Interviewer: A phenylalanine near the end of the target chain sits in a loop, with several binder side chains gathered around it. The target is YigI, a medium/long-chain acyl-CoA thioesterase from Pseudomonadota.

The target sequence is MSYEIPDAPPAGFKLVDFARGRPEPTFNTHVGNMYVRRGEKGTRDEFVLAIRVQQNMCNPAGGLHGGMMMTVADLVGTMGGGYLAGLRKFLPTVSMTCDFVAPARVGDWVEGRAELVRQTRTLLFTNIYLTVGEEKILRASSIAKIPSGDSFSFAKG

The starting binder, a 92-residue minibinder, is GSPEDVKKFLELFSQLSPEMQKFVRNFVRELAEVMKDPEFTEKDALNNIRRYIGYVNLFVDDEEEMDIFERALNTLGRIVEFYYFVRRLRNQ

The predicted pose of the binder on its target:
Amino acid sequence: MSYEIPDAPPAGFKLVDFARGRPEPTFNTHVGNMYVRRGEKGTRDEFVLAIRVQQNMCNPAGGLHGGMMMTVADLVGTMGGGYLAGLRKFLPTVSMTCDFVAPARVGDWVEGRAELVRQTRTLLFTNIYLTVGEEKILRASSIAKIPSGDSFSFAKG
Amino acid sequence: GSPEDVKKFLELFSQLSPEMQKFVRNFVRELAEVMKDPEFTEKDALNNIRRYIGYVNLFVDDEEEMDIFERALNTLGRIVEFYYFVRRLRNQ
Repeated sequence: MSYEIPDAPPAGFKLVDFARGRPEPTFNTHVGNMYVRRGEKGTRDEFVLAIRVQQNMCNPAGGLHGGMMMTVADLVGTMGGGYLAGLRKFLPTVSMTCDFVAPARVGDWVEGRAELVRQTRTLLFTNIYLTVGEEKILRASSIAKIPSGDSFSFAKG
Repeated sequence: GSPEDVKKFLELFSQLSPEMQKFVRNFVRELAEVMKDPEFTEKDALNNIRRYIGYVNLFVDDEEEMDIFERALNTLGRIVEFYYFVRRLRNQ
């Protein structure tokens, strides 16, 4: 019997395949499974990024690690904000400020939602909220760069 | 061989949206430039094609279009393999 909390998402959520195309692991493939649900345009549920809290995401005191909450919030701001803005670009985060307002625990379903504040030619401003049920656990604001071109970098080795 | 791969690549490319076609064109241009460096290997080129698939996957929300894009870039990989094969033969 595994101590693992079932990682099956609620209906409508799909696992984000961070490993697509990549032969080697990245930070995104390492931190645990994340799920996305896309809903009705213009509603608060238009884009939802979520995790099921697993033991490896927790601090020694048993709560969801603040760093993991920041990781989810960052992706909500970039993937979610980009989706809401209709952008098909990788959006590097320039700045993010987070307030950790309540804990989450192993087994909790954490949902993250973005609120588009403003889009300029070069910057995307978003508010971000993470919740467990109706309880907010994090609020954040982020600024992402909207690059004029592709921000991909070639590597050797 | 390479002629058949080029045809397949162009067929897949034509199915992509103009925005995704621009991504492919820009990537191909940049890849061709870095491939001029004699220290940039075939392995480097193929790995970067795979990395680019993963990169674009971060912001594309249409699974069908992403599948076409991935297949196009995999086909590009075969074209690149042929380029390096010919280059090795010329250096013998």

What holds them together?

Designer: Every structure and outcome here is a computed estimate, with nothing measured. That residue is the target's Phe154, which, with nearby Phe152, meets binder helices 2 and 3. Helix 3 continues past the target's Phe18 and Phe90, and acidic binder residues pair with its Arg20, Arg88 and Lys156.

Interviewer: Each variant builds on the best binder so far, the parent. Is phenylalanine 27 to isoleucine with arginine 51 to leucine predicted to bind less well?

Designer: Yes, weaker binding is predicted. In helix 2, Ile27 loses the ring's packing against the target's Phe152 and Phe154. In helix 3, Leu51 gives up contact with Phe152 and a hydrogen bond to the Ser153 backbone. Those losses probably outweigh removing a positive charge near the target's Arg22.

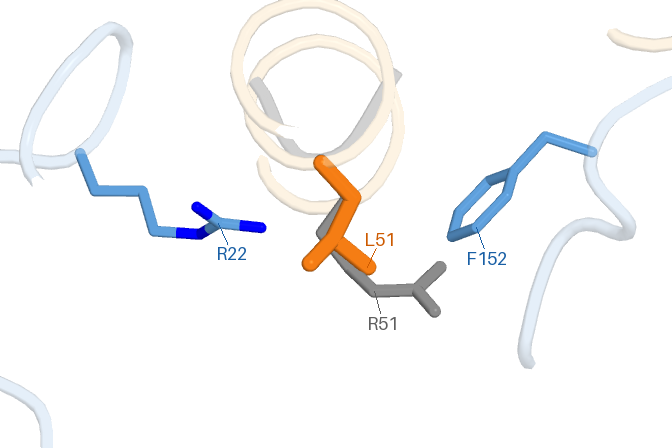
Arginine 51 to leucine by target Arg22 and Phe152, with the old binder laid onto the new pose, the old side chain gray, the new orange and target residues blue. Dashes in these pictures mark polar contacts in a single prediction; the text goes by what most predictions agree on, which may be fewer bonds.

Interviewer: Would you expect phenylalanine 59 to tyrosine with glutamate 65 to tryptophan to destabilise the complex?

Designer: Yes, it is likely severely destabilised, and no reliable pose emerges. In the parent, Phe59 rests against the target's Arg88, Lys89 and Phe90, while Glu65 in helix 4 pairs with Arg88. Added bulk or lost charge could be responsible.

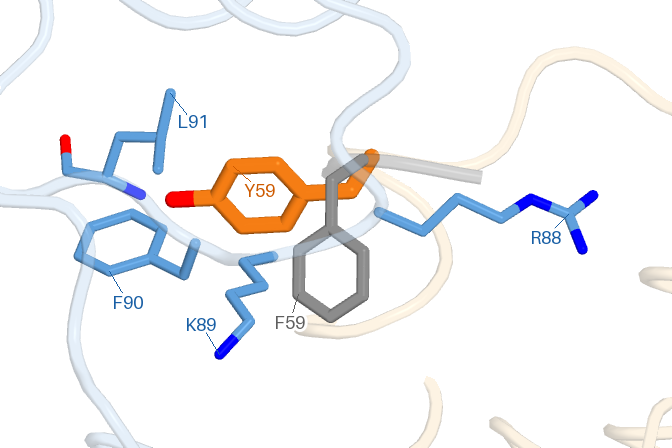
Phenylalanine 59 to tyrosine, laid onto the earlier pose, by target Arg88, Lys89 and Phe90.

Interviewer: Is phenylalanine 23 to arginine with leucine 58 to tryptophan predicted to improve on the parent?

Designer: Yes, a predicted improvement, and this becomes the parent. In helix 2, Phe23 simply leans on the target's Arg88, whereas Arg23 hydrogen-bonds to that residue's backbone and forms a salt bridge with Asp150. In helix 3, Trp58 keeps leucine's contacts with the target's Phe18 and Phe90 and also reaches Asn28, Leu75 and Met79. Either replacement could account for the gain.

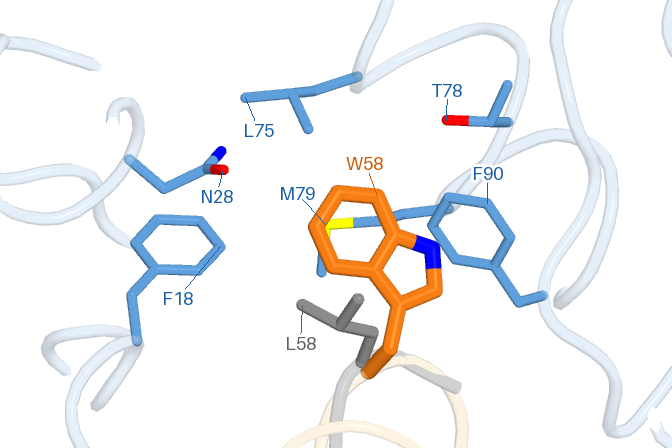
Leucine 58 to tryptophan among target Phe18, Asn28, Leu75, Met79 and Phe90.

Interviewer: Is asparagine 48 to phenylalanine with glutamate 63 to arginine expected to bind less well?

Designer: Yes, far weaker binding is predicted, with no dependable pose. The parent's Asn48 touches the target's Phe154 and hydrogen-bonds to the Ala155 backbone, a bond a phenyl ring cannot make. Arg63 also puts a positive charge where glutamate pairs with the target's Arg20.

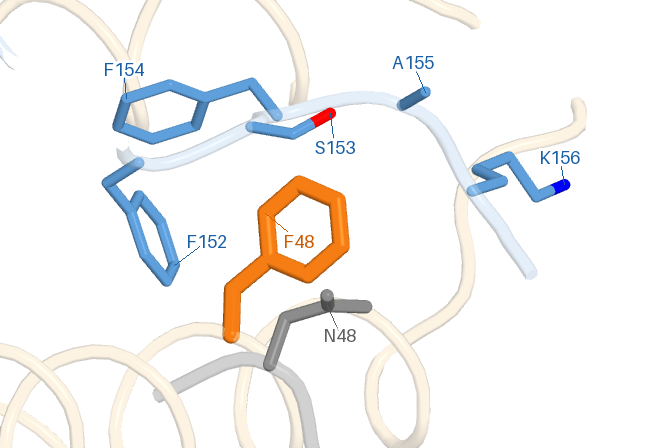
Asparagine 48 to phenylalanine by target Phe154 and Ala155.

Interviewer: Would glutamate 39 to aspartate with phenylalanine 59 to leucine destabilise the complex?

Designer: Yes, that is likely. Either acid at loop position 39 only grazes the target's Lys156, and Leu59 still meets Arg88 and Lys89, plus Phe90. The binder's Tyr55 loses a hydrogen bond to the target's Ser151, but the contacts offer little further explanation.

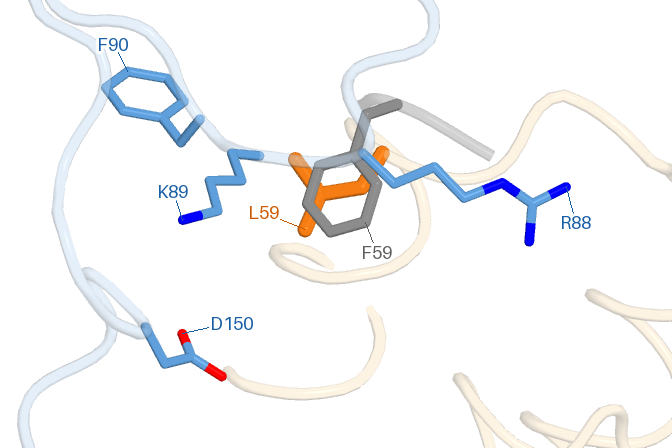
Phenylalanine 59 to leucine by target Arg88, Lys89 and Phe90.

Interviewer: Is phenylalanine 27 to methionine with asparagine 57 to glutamine an improvement?

Designer: No, a large step backward is predicted. Gln57 preserves asparagine's hydrogen bond to the target's Asp17 backbone and its packing on Arg20. Met27 keeps the target's Phe154 but loses Phe152, and the binder's Tyr52 loses its bond to Asp150. A ring at 27 may be better at spanning both phenylalanines, though the longer Gln57 could also contribute.

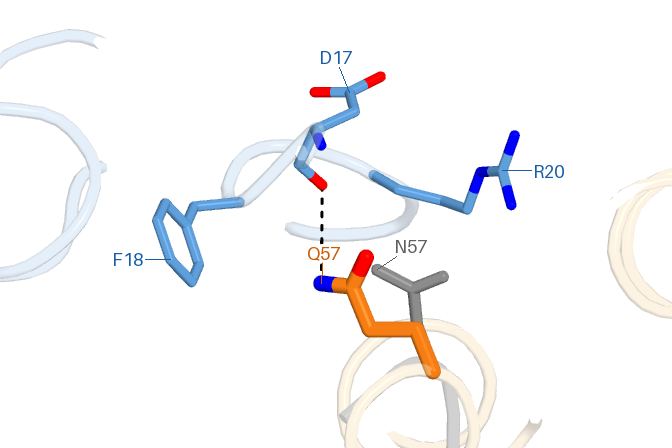
Asparagine 57 to glutamine by target Asp17, Phe18 and Arg20.

Interviewer: Is leucine 31 to methionine with aspartate 61 to asparagine predicted to bind less well?

Designer: No, comparable binding is expected, so the parent stays. Met31 covers the target's Phe154 as leucine does. In the loop after helix 3, Asn61 still lies against the target's Arg38 and Tyr83, trading a salt bridge with Arg88 for a hydrogen bond to Arg38. Charge there seems dispensable.

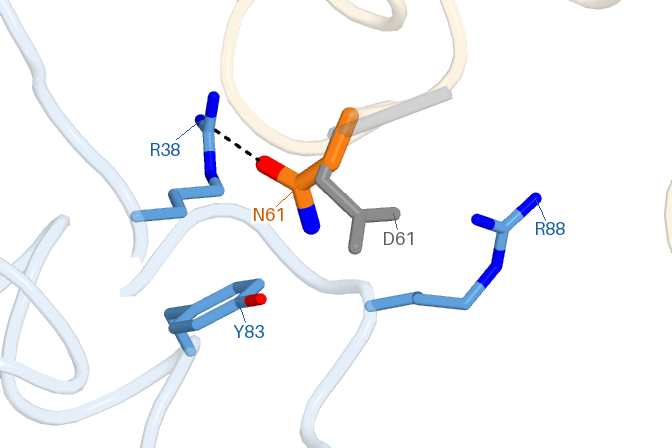
Aspartate 61 to asparagine by target Arg38, Tyr83 and Arg88.

Interviewer: Would you expect glutamate 30 to arginine with arginine 50 to glycine to destabilise the complex?

Designer: No, it is likely stabilised, and this is the new parent. Arg30 in helix 2 keeps glutamate's packing on the target's Phe154 and adds a hydrogen bond to the Phe152 backbone. Position 50 only brushes the target before and after, but the binder's Asn47 and Arg51 now reach the target's Pro23, and Asn47 bonds to the Gly157 backbone. Removing a bulky side chain may let helix 3 settle closer. Some contacts go, including the bridge from Asp61 to the target's Arg88, and neither replacement can be credited alone.

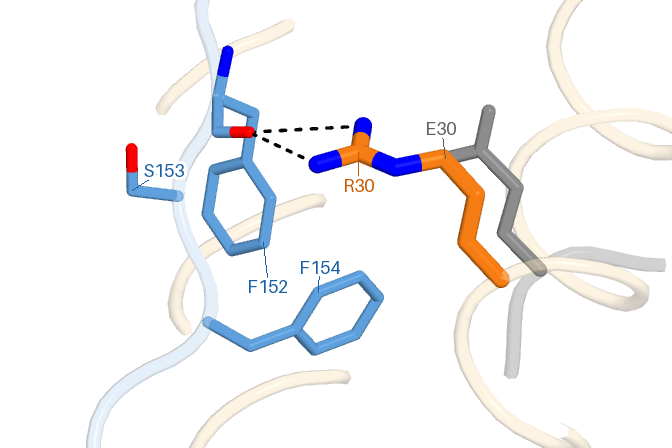
Glutamate 30 to arginine by target Phe152, Ser153 and Phe154.

Interviewer: Does glutamate 19 to aspartate with aspartate 61 to glutamate improve on that?

Designer: No, they are predicted to be roughly equal, and the parent stays. The shorter Asp19 in helix 2 keeps its salt bridge with the target's Arg88 but no longer packs there. Glu61 gains a bridge to Arg88, while the binder's Arg23 loses its bridge to Asp150. These exchanges may cancel.

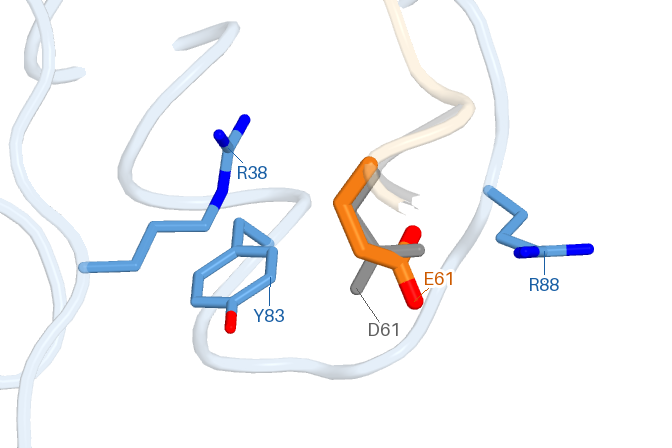
Aspartate 61 to glutamate by target Arg38, Tyr83 and Arg88.

Interviewer: Is aspartate 37 to glutamate with aspartate 44 to lysine expected to bind less well?

Designer: Yes, weaker binding is predicted. The binder's loop residues 37 and 39 both lose salt bridges to the target's Lys156. Lys44 in helix 3 still touches Lys156, bonding to its backbone instead of that of Gly157, but brings like charges together. That target lysine probably prefers acidic neighbours.

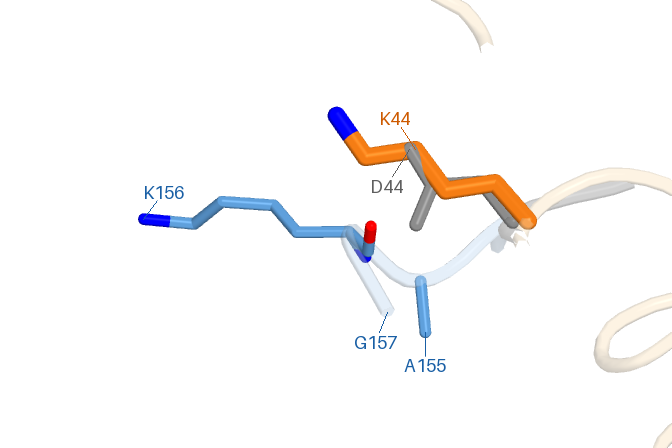
Aspartate 44 to lysine by target Ala155, Lys156 and Gly157.

Interviewer: Would aspartate 61 to glutamate with threonine 75 to alanine destabilise the complex?

Designer: No, stability likely stays the same. Glu61 again reaches the target's Arg88 without evident benefit, and neither residue at binder position 75, in helix 4, makes lasting target contact.

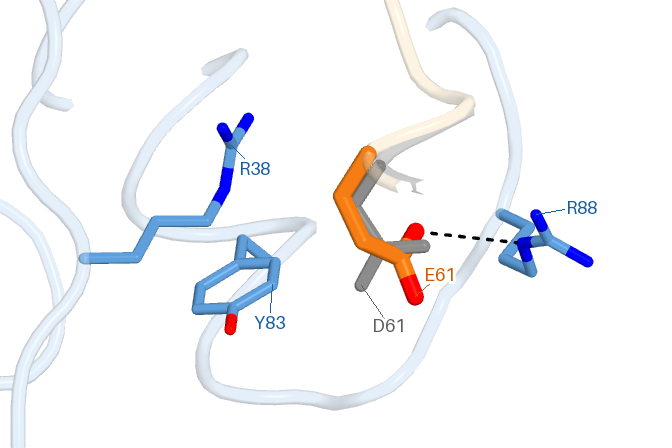
Aspartate 61 to glutamate near target Arg38, Tyr83 and Arg88.

Interviewer: Is aspartate 61 to glutamate with aspartate 67 to alanine an improvement?

Designer: No, the prediction is roughly equal. Here Glu61 lies against the target's Arg38 and Tyr83 without the salt bridge. Position 67 in helix 4 only skims the target's Arg20 either way, so its charge seems to matter little.

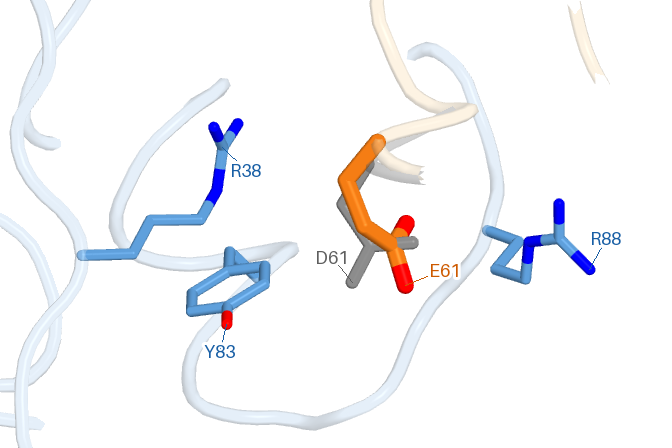
Aspartate 61 to glutamate beside target Arg38, Tyr83 and Arg88.

Interviewer: Is leucine 10 to glutamate with aspartate 61 to glutamate predicted to bind less well?

Designer: No, comparable binding is expected. Position 10 in helix 1 has no persistent target contact with either residue. Glu61 bridges to the target's Arg88, and the binder's Glu63 to the target's Lys14, so extra salt bridges need not bring a predicted gain.

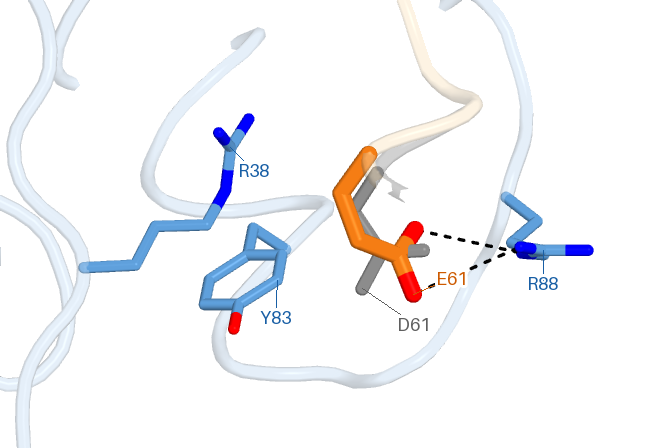
Aspartate 61 to glutamate with target Arg38, Tyr83 and Arg88.

Interviewer: Would you expect glutamate 19 to aspartate with tryptophan 58 to tyrosine to destabilise the complex?

Designer: No, stability is likely unchanged. Asp19 still pairs with the target's Arg88. Tyr58 loses the target's Phe18 and Asn28 but keeps Leu75, Met79 and Phe90, and its hydroxyl can bond to Thr78, which may compensate.

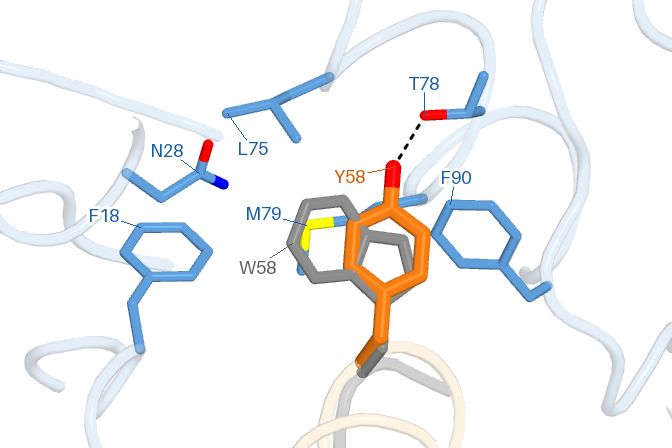
Tryptophan 58 to tyrosine among target Phe18, Leu75, Thr78, Met79 and Phe90.

Interviewer: Is asparagine 57 to leucine with glutamate 70 to lysine an improvement?

Designer: No, a large step backward is predicted. Leu57 stays against the target's Arg20, bonding through its own backbone, but loses the hydrogen bond to Asp17. Lys70 in helix 4 abandons glutamate's salt bridge and packing with Arg20, plausibly through repulsion. The binder's Asn47 also loses Pro23 and Gly157.

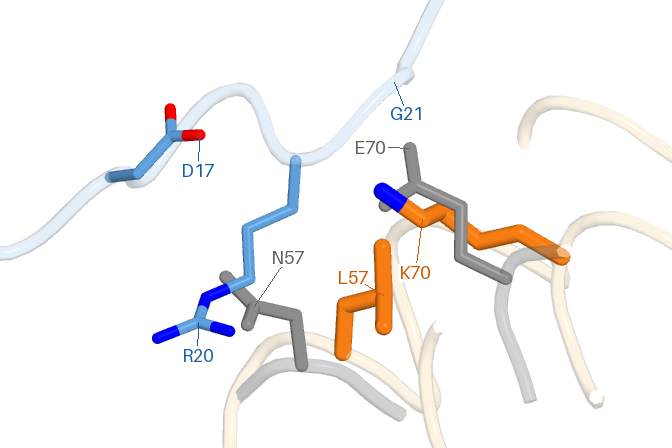
Asparagine 57 to leucine and glutamate 70 to lysine by target Asp17, Arg20 and Gly21.

Interviewer: Is asparagine 48 to tyrosine with phenylalanine 59 to leucine expected to bind less well?

Designer: Yes, far weaker binding is predicted, without a trustworthy pose. The parent's Asn48 bonds to the target's Ala155 backbone, and its Phe59 covers Arg88 through Phe90. The earlier Leu59 variant keeps a pose, whereas both variants with a ring at 48 lack one, suggesting little room there.

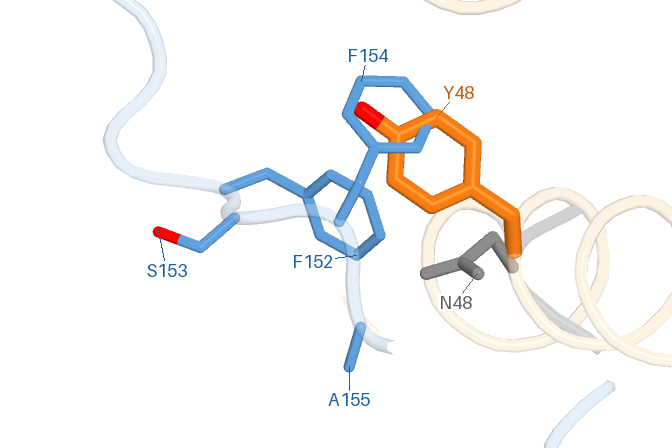
Asparagine 48 to tyrosine, laid onto the earlier pose, by target Phe154 and Ala155.

Interviewer: Would tryptophan 58 to leucine with aspartate 67 to glutamate destabilise the complex?

Designer: No, stability likely stays about the same. Leu58 retains only the target's Phe18 and Phe90, and Glu67, like aspartate, hardly meets Arg20. The binder's Asn57 gains a bond to Arg20 and its Asp61 a bridge to Arg88. Tryptophan thus seems optional, hinting that Arg23 matters more to their shared gain.

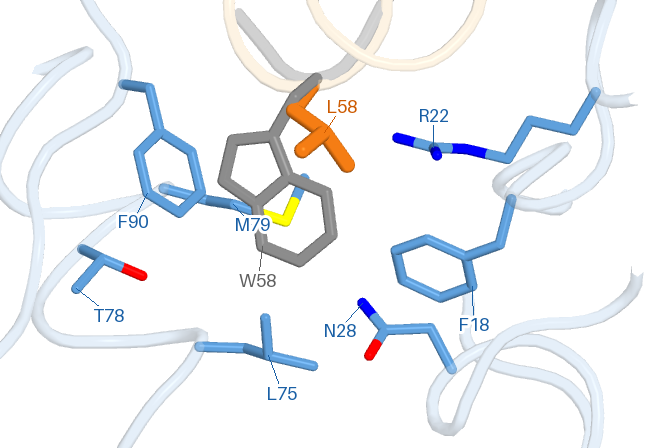
Tryptophan 58 to leucine among target Phe18, Asn28, Leu75, Met79 and Phe90.

Interviewer: Which design is best overall?

Designer: The one carrying phenylalanine 23 to arginine, leucine 58 to tryptophan, glutamate 30 to arginine and arginine 50 to glycine. It is predicted to bind far better than the start, with a confidently modelled interface.

Its sequence is GSPEDVKKFLELFSQLSPEMQKRVRNFVRRLAEVMKDPEFTEKDALNNIGRYIGYVNWFVDDEEEMDIFERALNTLGRIVEFYYFVRRLRNQ

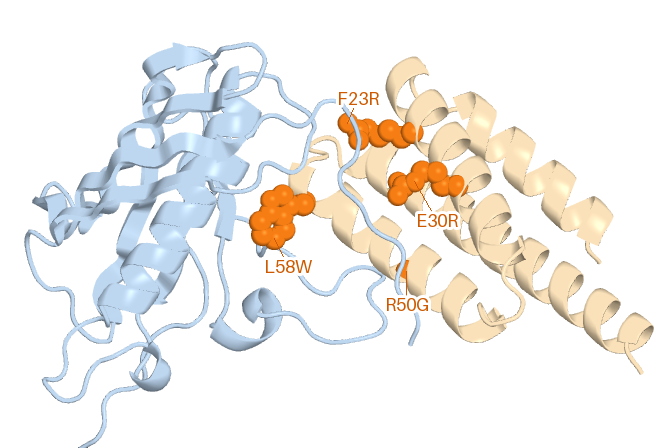
The final complex, target pale blue and binder pale orange, with side chains that differ from the start as orange spheres.

Interviewer: What does this target want from a binder?

Designer: With the caution that replacements come in pairs, the predictions favor covering the target's Phe152 and Phe154 with the binder's Phe27, Arg51 and a hydrophobic residue at 31. They favor the binder's Tyr55 and Phe59 against the target's Phe90, with leucine, tyrosine or tryptophan at 58.

For hydrogen bonds to the target backbone, they favor arginines at binder positions 23 and 30 and asparagines at 48 and 57, with glycine at 50 perhaps making room. Acids suit positions 37, 39 and 44 around the target's Lys156, 63 and 70 by Arg20, and 19 and 65 by Arg88. Binder positions 10, 61, 67 and 75 appear tolerant.

The predictions discourage rings at 48, losing the ring at 27, replacing Phe59, and turning acids positive beside the target's Arg20 or Lys156.